Client: What is the target, and where does the binder sit?

Consultant: It is a GST N-terminal domain-containing protein from Francisellaceae. The binder, a 75-residue minibinder, lies across a site made largely of loops, rich in proline and aromatic residues. All structures and binding effects here are computed, with a model scoring each interface, and none is measured.

Client: The target sequence is: MVLYTKKNDIYSDIVRMILLIKGANAKFIDVSDEENSKHFEELNIITPNGNIPTLTTEDFAVYRLGVIIEAIEDLYPFPPMFPVFPKQRANARILLEHVNKSFLQNIHKLCELDLGQEQINEIKNAMQKELIKTYKTVINERDINAESNPDSQNINVLTLIMTFVFYYFIKLKIAIPTKDKNIIKEIKALFNEPNFVKTIKDGAKYGNA

The starting binder is: MRRYDEDQVESHEKELEYLVKMLIKLFKKYIKLVEKGGNPKEIRKLYRKLQQIMNALFYSYERYLYLKAKYRERR

A model of the two together, with the target as the first chain:
């Protein structure tokens, strides 16, 4: 199983952490450097547009975050990234689409595109307005779902994703709009989670510019 | 033995164990609520959740059997 990734790509970071939590034995191929054209040519044969990240197995290749997560969930169902119950699972998928549109796509634009300062400010402000409300919604859904879990330590995919949203806010120097000491403490705890720490450490190794 | 197939089989075994634990936990809650004459709407909600876990367990077991058969064929 191979994951094609880029340095400073929030989607690549998220998928790498998911694979780590699943205990999946995957090879990571970094295609950030244009001089590494052999791997980028392989990716363009595998996918119609050189999509990043792309997950490949001997049987298939998949791209786009939601599709990749579902494929990983089918191959490695434990620990579960989504709730078991259909209503809760549908709600988690709806919230994932919201987080992708409101944060992940915008963070990707800020990292990859040469934007004017007015566009940059508009994107940052839009994300700041929605960040804490979205985080509270994610935590509320996590807590509701945890009531049915046999173990209180199950990781859900939305909490994992929000960790990277906060991390990229810091990397991009976007102020996190809260003075609530409890929320700040929670964010710091998310950054100290061992799988997140390992993902960031390993990403520095593969993403070596 | 192929590492990837073995890891996937193990993940499915762990999912089965997780679903069984969830079923037991929820079934105990259901029995207690029925015994004390709890709210009929809450009893029906718990019963529906039990059905959903049983369906998930059946689906998980079928996938597990399929994967084990596929793994043995690759030997």
């Amino acid at each position: 199983m191979v994951l094609y990734t880029k340095k400073n790509d929030i989607y690549s970071d998220i998928v790498r952490m998911i694979l780590l939590i699943k205990g999946a034995n995957a090879k990571f191929i970094d295609v950030s450097d244009e001089e590494n054209s052999k791997h980028f040519e392989e990716l363009n044969i595998i996918t119609p547009n050189g999509n990043i990240p792309t997950l490949t197995t001997e049987d298939f290749a998949v791209y786009r975050l939601g599709v990749i997560i579902e494929a990983i969930e089918d191959l490695y169902p434990f620990p579960p990234m989504f709730p078991v119950f259909p209503k809760q699972r549908a709600n988690a998928r709806i919230l994932l689409e919201h987080v992708n549109k409101s944060f992940l796509q915008n963070i990707h634009k800020l990292c990859e595109l040469d934007l004017g300062q007015e566009q940059i400010n508009e994107i940052k402000n839009a994300m700041q307005k929605e960040l804490i409300k979205t985080y509270k919604t994610v935590i509320n859904e996590r807590d509701i779902n945890a009531e049915s879990n046999p173990d209180s330590q199950n990781i859900n995919v939305l909490t994992l994703i929000m960790t990277f949203v906060f991390y990229y806010f810091i990397k991009l120097k976007i102020a996190i709009p809260t003075k609530d000491k409890n929320i700040i403490k929670e964010i710091k705890a998310l950054f100290n989670e061992p799988n997140f720490v390992k993902t960031i450490k390993d990403g520095a190794k593969y993403g070596n510019a | 033995m192929r590492r990837y197939d073995e890891d996937q089989v193990e993940s499915h075994e762990k999912e089965l164990e997780y679903l069984v634990k969830m079923l037991i936990k929820l079934f105990k809650k259901y029995i207690k609520l029925v015994e004390k004459g709890g709210n009929p709407k809450e009893i029906r909600k718990l019963y529906r959740k039990l059905q959903q876990i049983m369906n998930a367990l059946f689906y998980s077991y079928e996938r597990y059997l399929y994967l084990k058969a596929k793994y043995r064929e690759r030997r």

Step 1 is S11I/M22Y. In the binder's first helix, S11 touches target Y76 and hydrogen-bonds to the F78 backbone, while M22 rests on target V84, F85 and P150. What happens?

Consultant: The variant is far inferior by the score, with no reliable pose. Isoleucine lacks serine's hydroxyl and tyrosine may crowd methionine's space, but this pair cannot separate the effects.

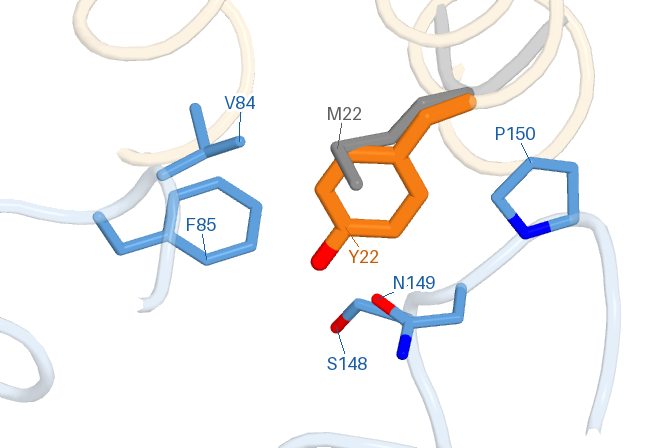
M22Y superposed near target V84, F85 and P150, with the old side chain gray, the new one orange and target residues blue. Each close-up shows one of several predicted models, with close polar atoms joined by dashes; the text follows the consensus of the predictions, so the two can differ.

Client: Step 2 is E15D, in the same helix, where glutamate lies against target P77.

Consultant: A large predicted loss, and the model cannot place the binder confidently. The charge is unchanged, so the shorter chain may simply offer proline too little nonpolar surface.

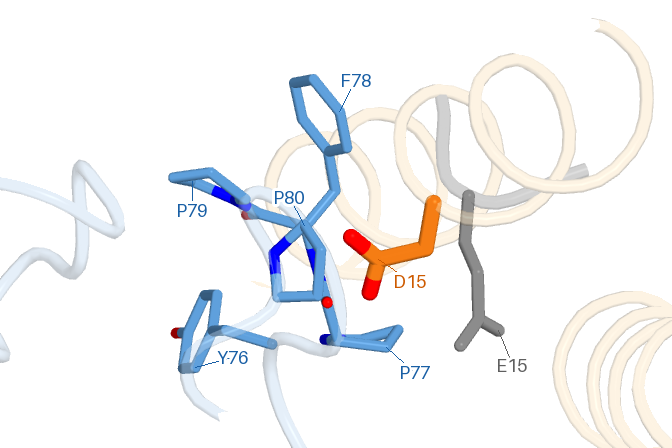
E15D superposed near target P77 and F78.

Client: Step 3 is Y18R. This first-helix tyrosine contacts target F78, P80 and P150 and hydrogen-bonds to N149.

Consultant: It underperforms badly in silico, again without a dependable pose. A flexible, charged chain probably fits those rings less well than a flat aromatic one. The starting design remains the current lead.

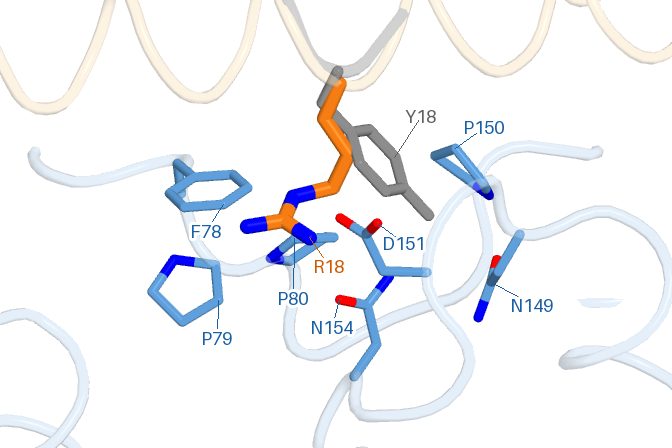
Y18R superposed among target F78, P80, N149 and P150.

Client: Step 4 is L26N/K49H. L26, in the first helix, only grazes target F85, while K49, in the second, leans on it.

Consultant: The modelled interface improves, and both swaps enter the current lead. H49 stays on F85, N26 meets target S148 and hydrogen-bonds to its backbone, and binder K29 gains a bond to the backbone of target E147. An amide plausibly suits this polar edge, though neither swap is tested alone.

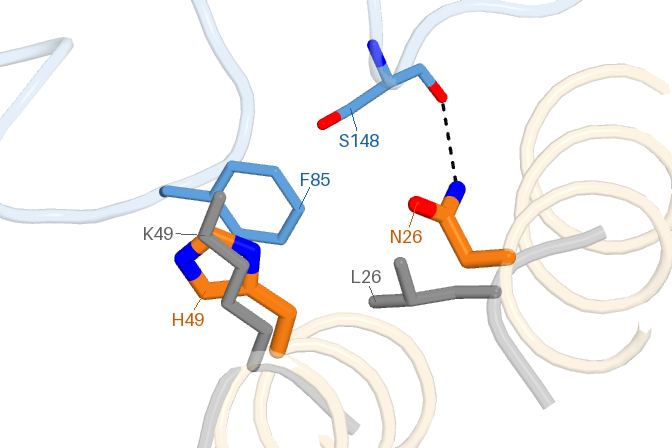
L26N/K49H with target F85 and S148.

Client: Step 5 is Q52L, in the second helix, where glutamine touches target F85 and P86.

Consultant: The score is essentially level, so Q52 stays. Leucine keeps the same partners, and binder R63 gains a bond to the backbone of target D74. Extra hydrophobicity here seems to add little.

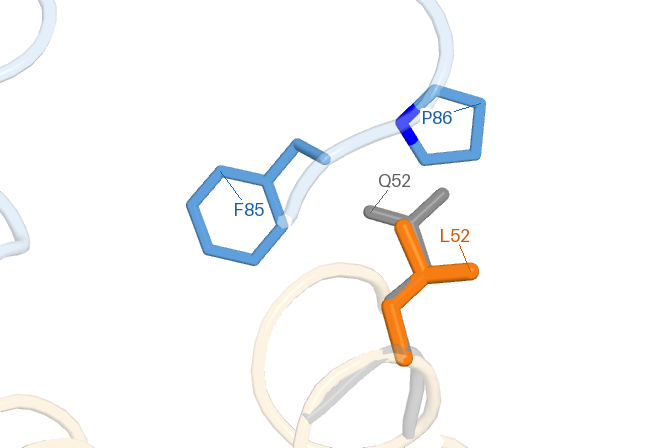
Q52L beside target F85 and P86.

Client: Step 6 is N26G, replacing the asparagine bonded to target S148.

Consultant: The modelled interface deteriorates sharply. Glycine makes no lasting contact, and binder K25 and K29 lose backbone bonds to target N149 and E147, respectively. New contacts elsewhere, including a salt bridge from binder R63 to target D74, do not compensate. N26 probably steadies this polar network, although glycine may also loosen the helix.

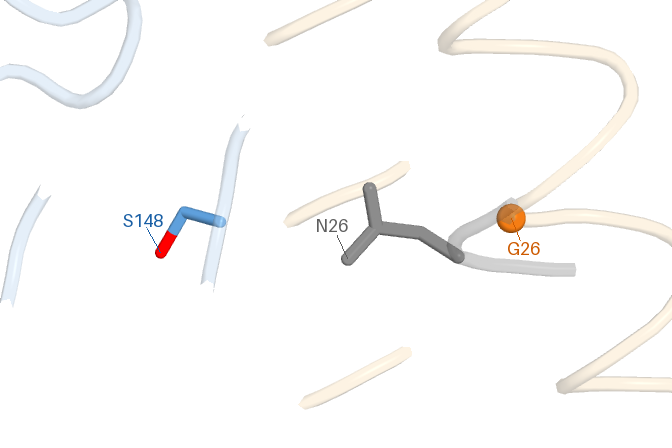
N26G beside target S148.

Client: Step 7 is S11I alone, changing the serine that meets target Y76 and the F78 backbone.

Consultant: A large predicted loss, with no trustworthy pose. A branched side chain unable to hydrogen-bond apparently fits poorly against this loop. That could account for step 1, leaving the effect of M22Y unknown.

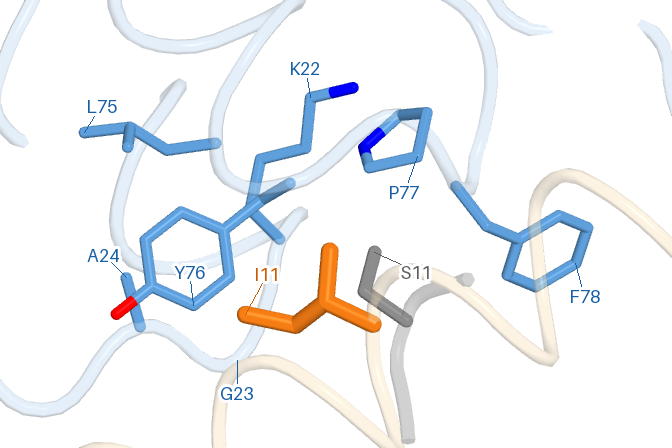
S11I superposed near target Y76, P77 and F78.

Client: Step 8 is E15Y, again at the glutamate on target P77.

Consultant: It outperforms the current lead in silico and is carried forward. Y15 keeps P77 and also reaches target P80. Aromatic rings pack well against proline, and the order of aspartate, glutamate, then tyrosine suggests that reach and nonpolar surface count here.

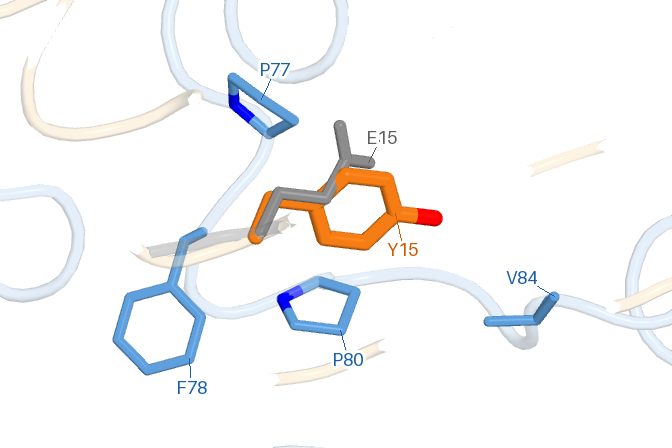
E15Y with target P77 and P80.

Client: Step 9 is D7Q/M22L. D7, early in the first helix, brushes target G23, N25 and Y76. M22 now touches target V84, F85, S148 and P150.

Consultant: The pair is inferior by the score. Q7 bonds to the backbone of target N25, but L22 misses F85. Binder N26 also loses S148, and binder K25 loses a salt bridge to target D151. These losses may outweigh the new bond.

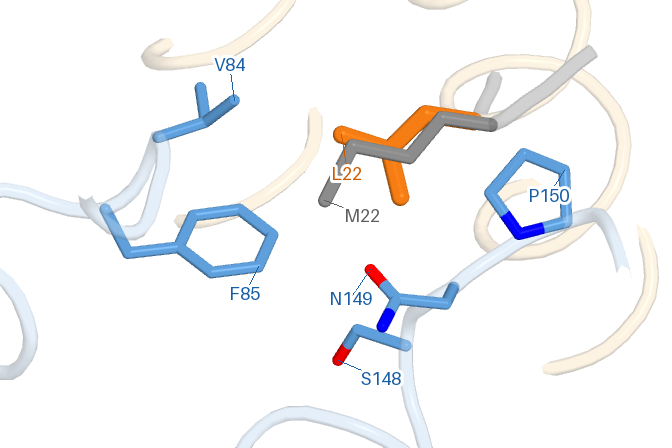
M22L with target V84, F85, S148 and P150.

Client: Step 10 is M22L alone, with methionine starting from those same contacts.

Consultant: This also underperforms in silico, so M22 stays. Leucine picks up target N149 but again misses F85, and binder N26 no longer nestles against S148. Methionine's longer, unbranched chain seems better able to span the patch.

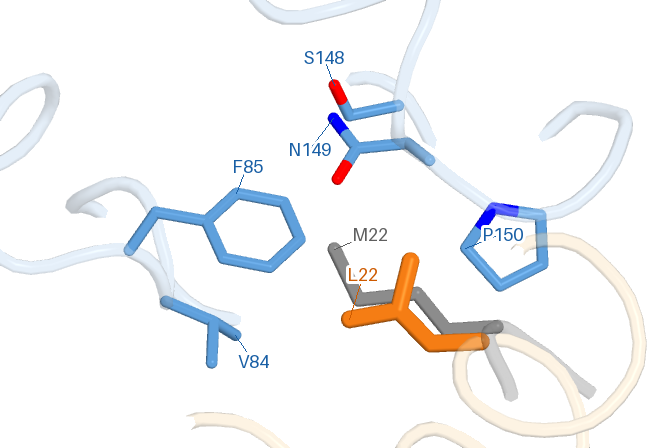
M22L among target V84, F85, N149 and P150.

Client: Step 11 is R2I/R3T, in the binder's N-terminal loop, where neither arginine holds on to the target.

Consultant: The score hardly moves, and the current lead stands. The replacements make no persistent contacts either, which probably explains it.

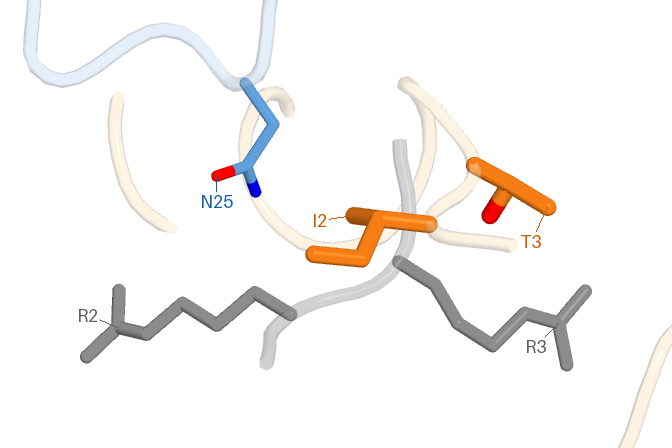
R2I/R3T superposed near target N25.

Client: Step 12 is K14Y/Y18L. First-helix K14 lies on target F78. Y18 touches target F78, P80, P150 and Q153 and bonds to N149.

Consultant: The pair is far inferior by the score. Y14 stays on F78, but L18 keeps only F78 and P80. Binder K21, M22 and K25 also lose contacts around target E147 to P150, though K25 gains packing on P150. Leucine likely cannot bridge the two target loops, but K14Y may share the blame.

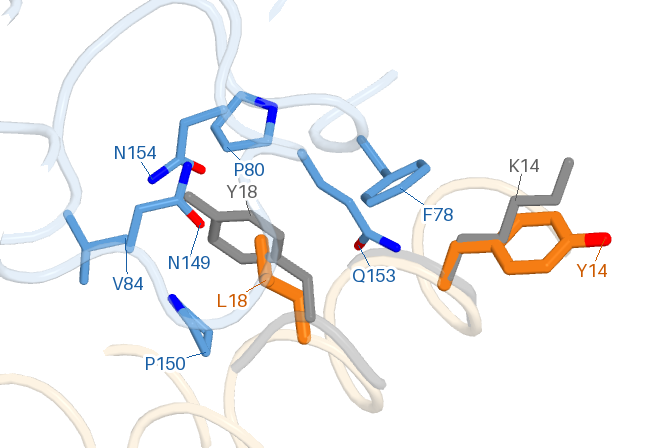
K14Y/Y18L with target F78, P80, N149 and P150.

Client: Step 13 tries Y18R on the current lead, where tyrosine spans those loops.

Consultant: A predicted loss, so Y18 stays. This time there is a pose: arginine touches target F78, P80 and P150 and bonds to the Q153 backbone. The N149 bond is gone, however, and binder L19 leaves target V84. Length alone apparently cannot replace tyrosine's ring and hydroxyl.

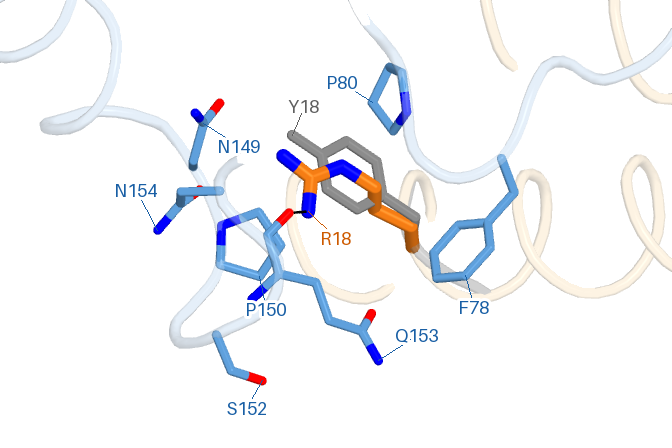
Y18R with target F78, P80, N149, P150 and Q153.

Client: Step 14 is M1S/R3T, at N-terminal loop positions with no stable target contact.

Consultant: The modelled interface is about as good as before, and the swaps are dropped. Both positions stay free of the target. Binder R63 gains contact with target D74, to no evident benefit.

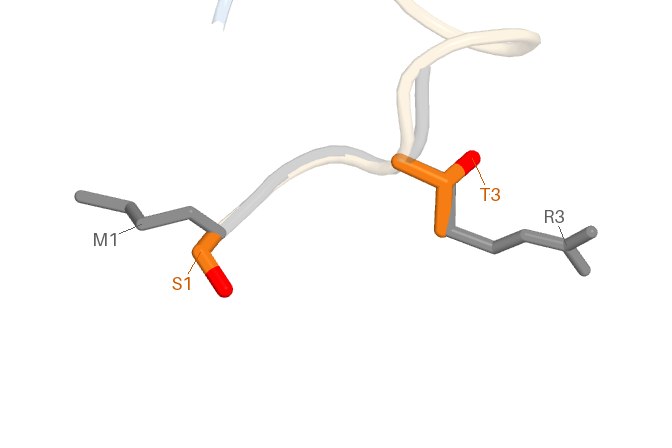
M1S/R3T, with no target residue close enough to draw.

Client: Step 15 is S11R/K25I. S11 meets target Y76 and the F78 backbone. First-helix K25 bonds to the backbone of target E147 and N149, rests on N149 and pairs with D151.

Consultant: The modelled interface deteriorates greatly. R11 keeps serine's partners and adds a bond to the backbone of target K22, while binder Y18 gains one to target N154. I25 merely touches target P150. Losing lysine's polar network is a likely cause, though arginine's bulk may contribute.

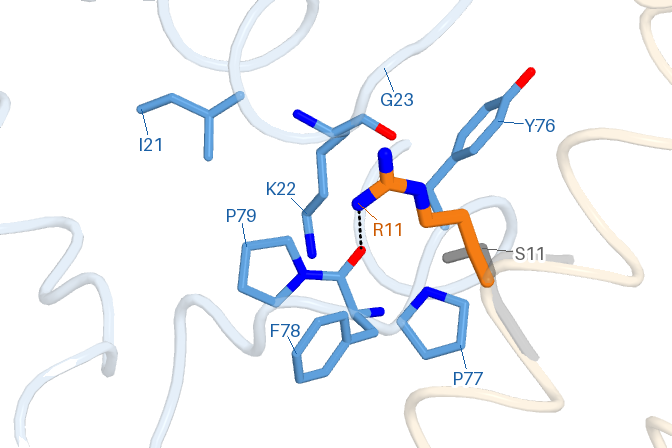
S11R with target K22, Y76 and F78.

Client: Which design is best overall?

Consultant: The one from step 8, carrying E15Y/L26N/K49H. It is far superior to the start by the score, with a confidently predicted interface.

Its sequence is: MRRYDEDQVESHEKYLEYLVKMLIKNFKKYIKLVEKGGNPKEIRKLYRHLQQIMNALFYSYERYLYLKAKYRERR

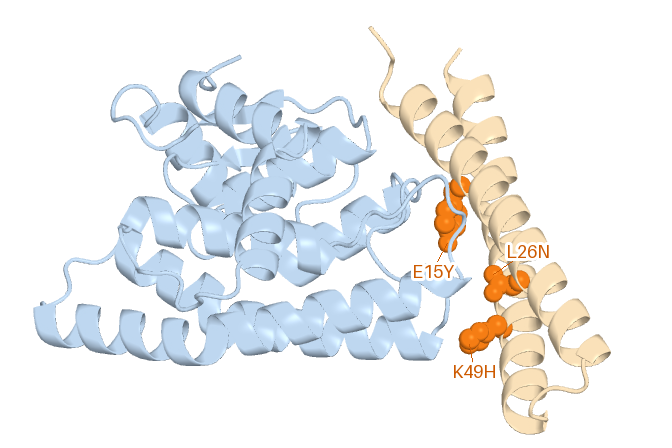
The final complex, with the target pale blue, the binder pale orange and side chains differing from the start as orange spheres.

Client: So what does this target want from a binder?

Consultant: The predictions favor a first helix that covers the target's rings and hydrogen-bonds to its exposed backbone. That means serine at binder position 11 by target F78, tyrosine at 15 over P77 and P80, tyrosine at 18 bridging F78 and P80 to N149 and P150, and methionine at 22 reaching F85. Binder K25, N26 and K29 supply polar partners for target E147 to D151, while H49, Q52 and I53 cover F85 from the second helix.

Binder positions 1 to 3 seem tolerant, and 52 accepts leucine. The predictions argue against isoleucine at 11, aspartate at 15, arginine at 18, leucine at 22 and glycine at 26. Leucine at 18 and isoleucine at 25 also look risky, though each appears only alongside another swap.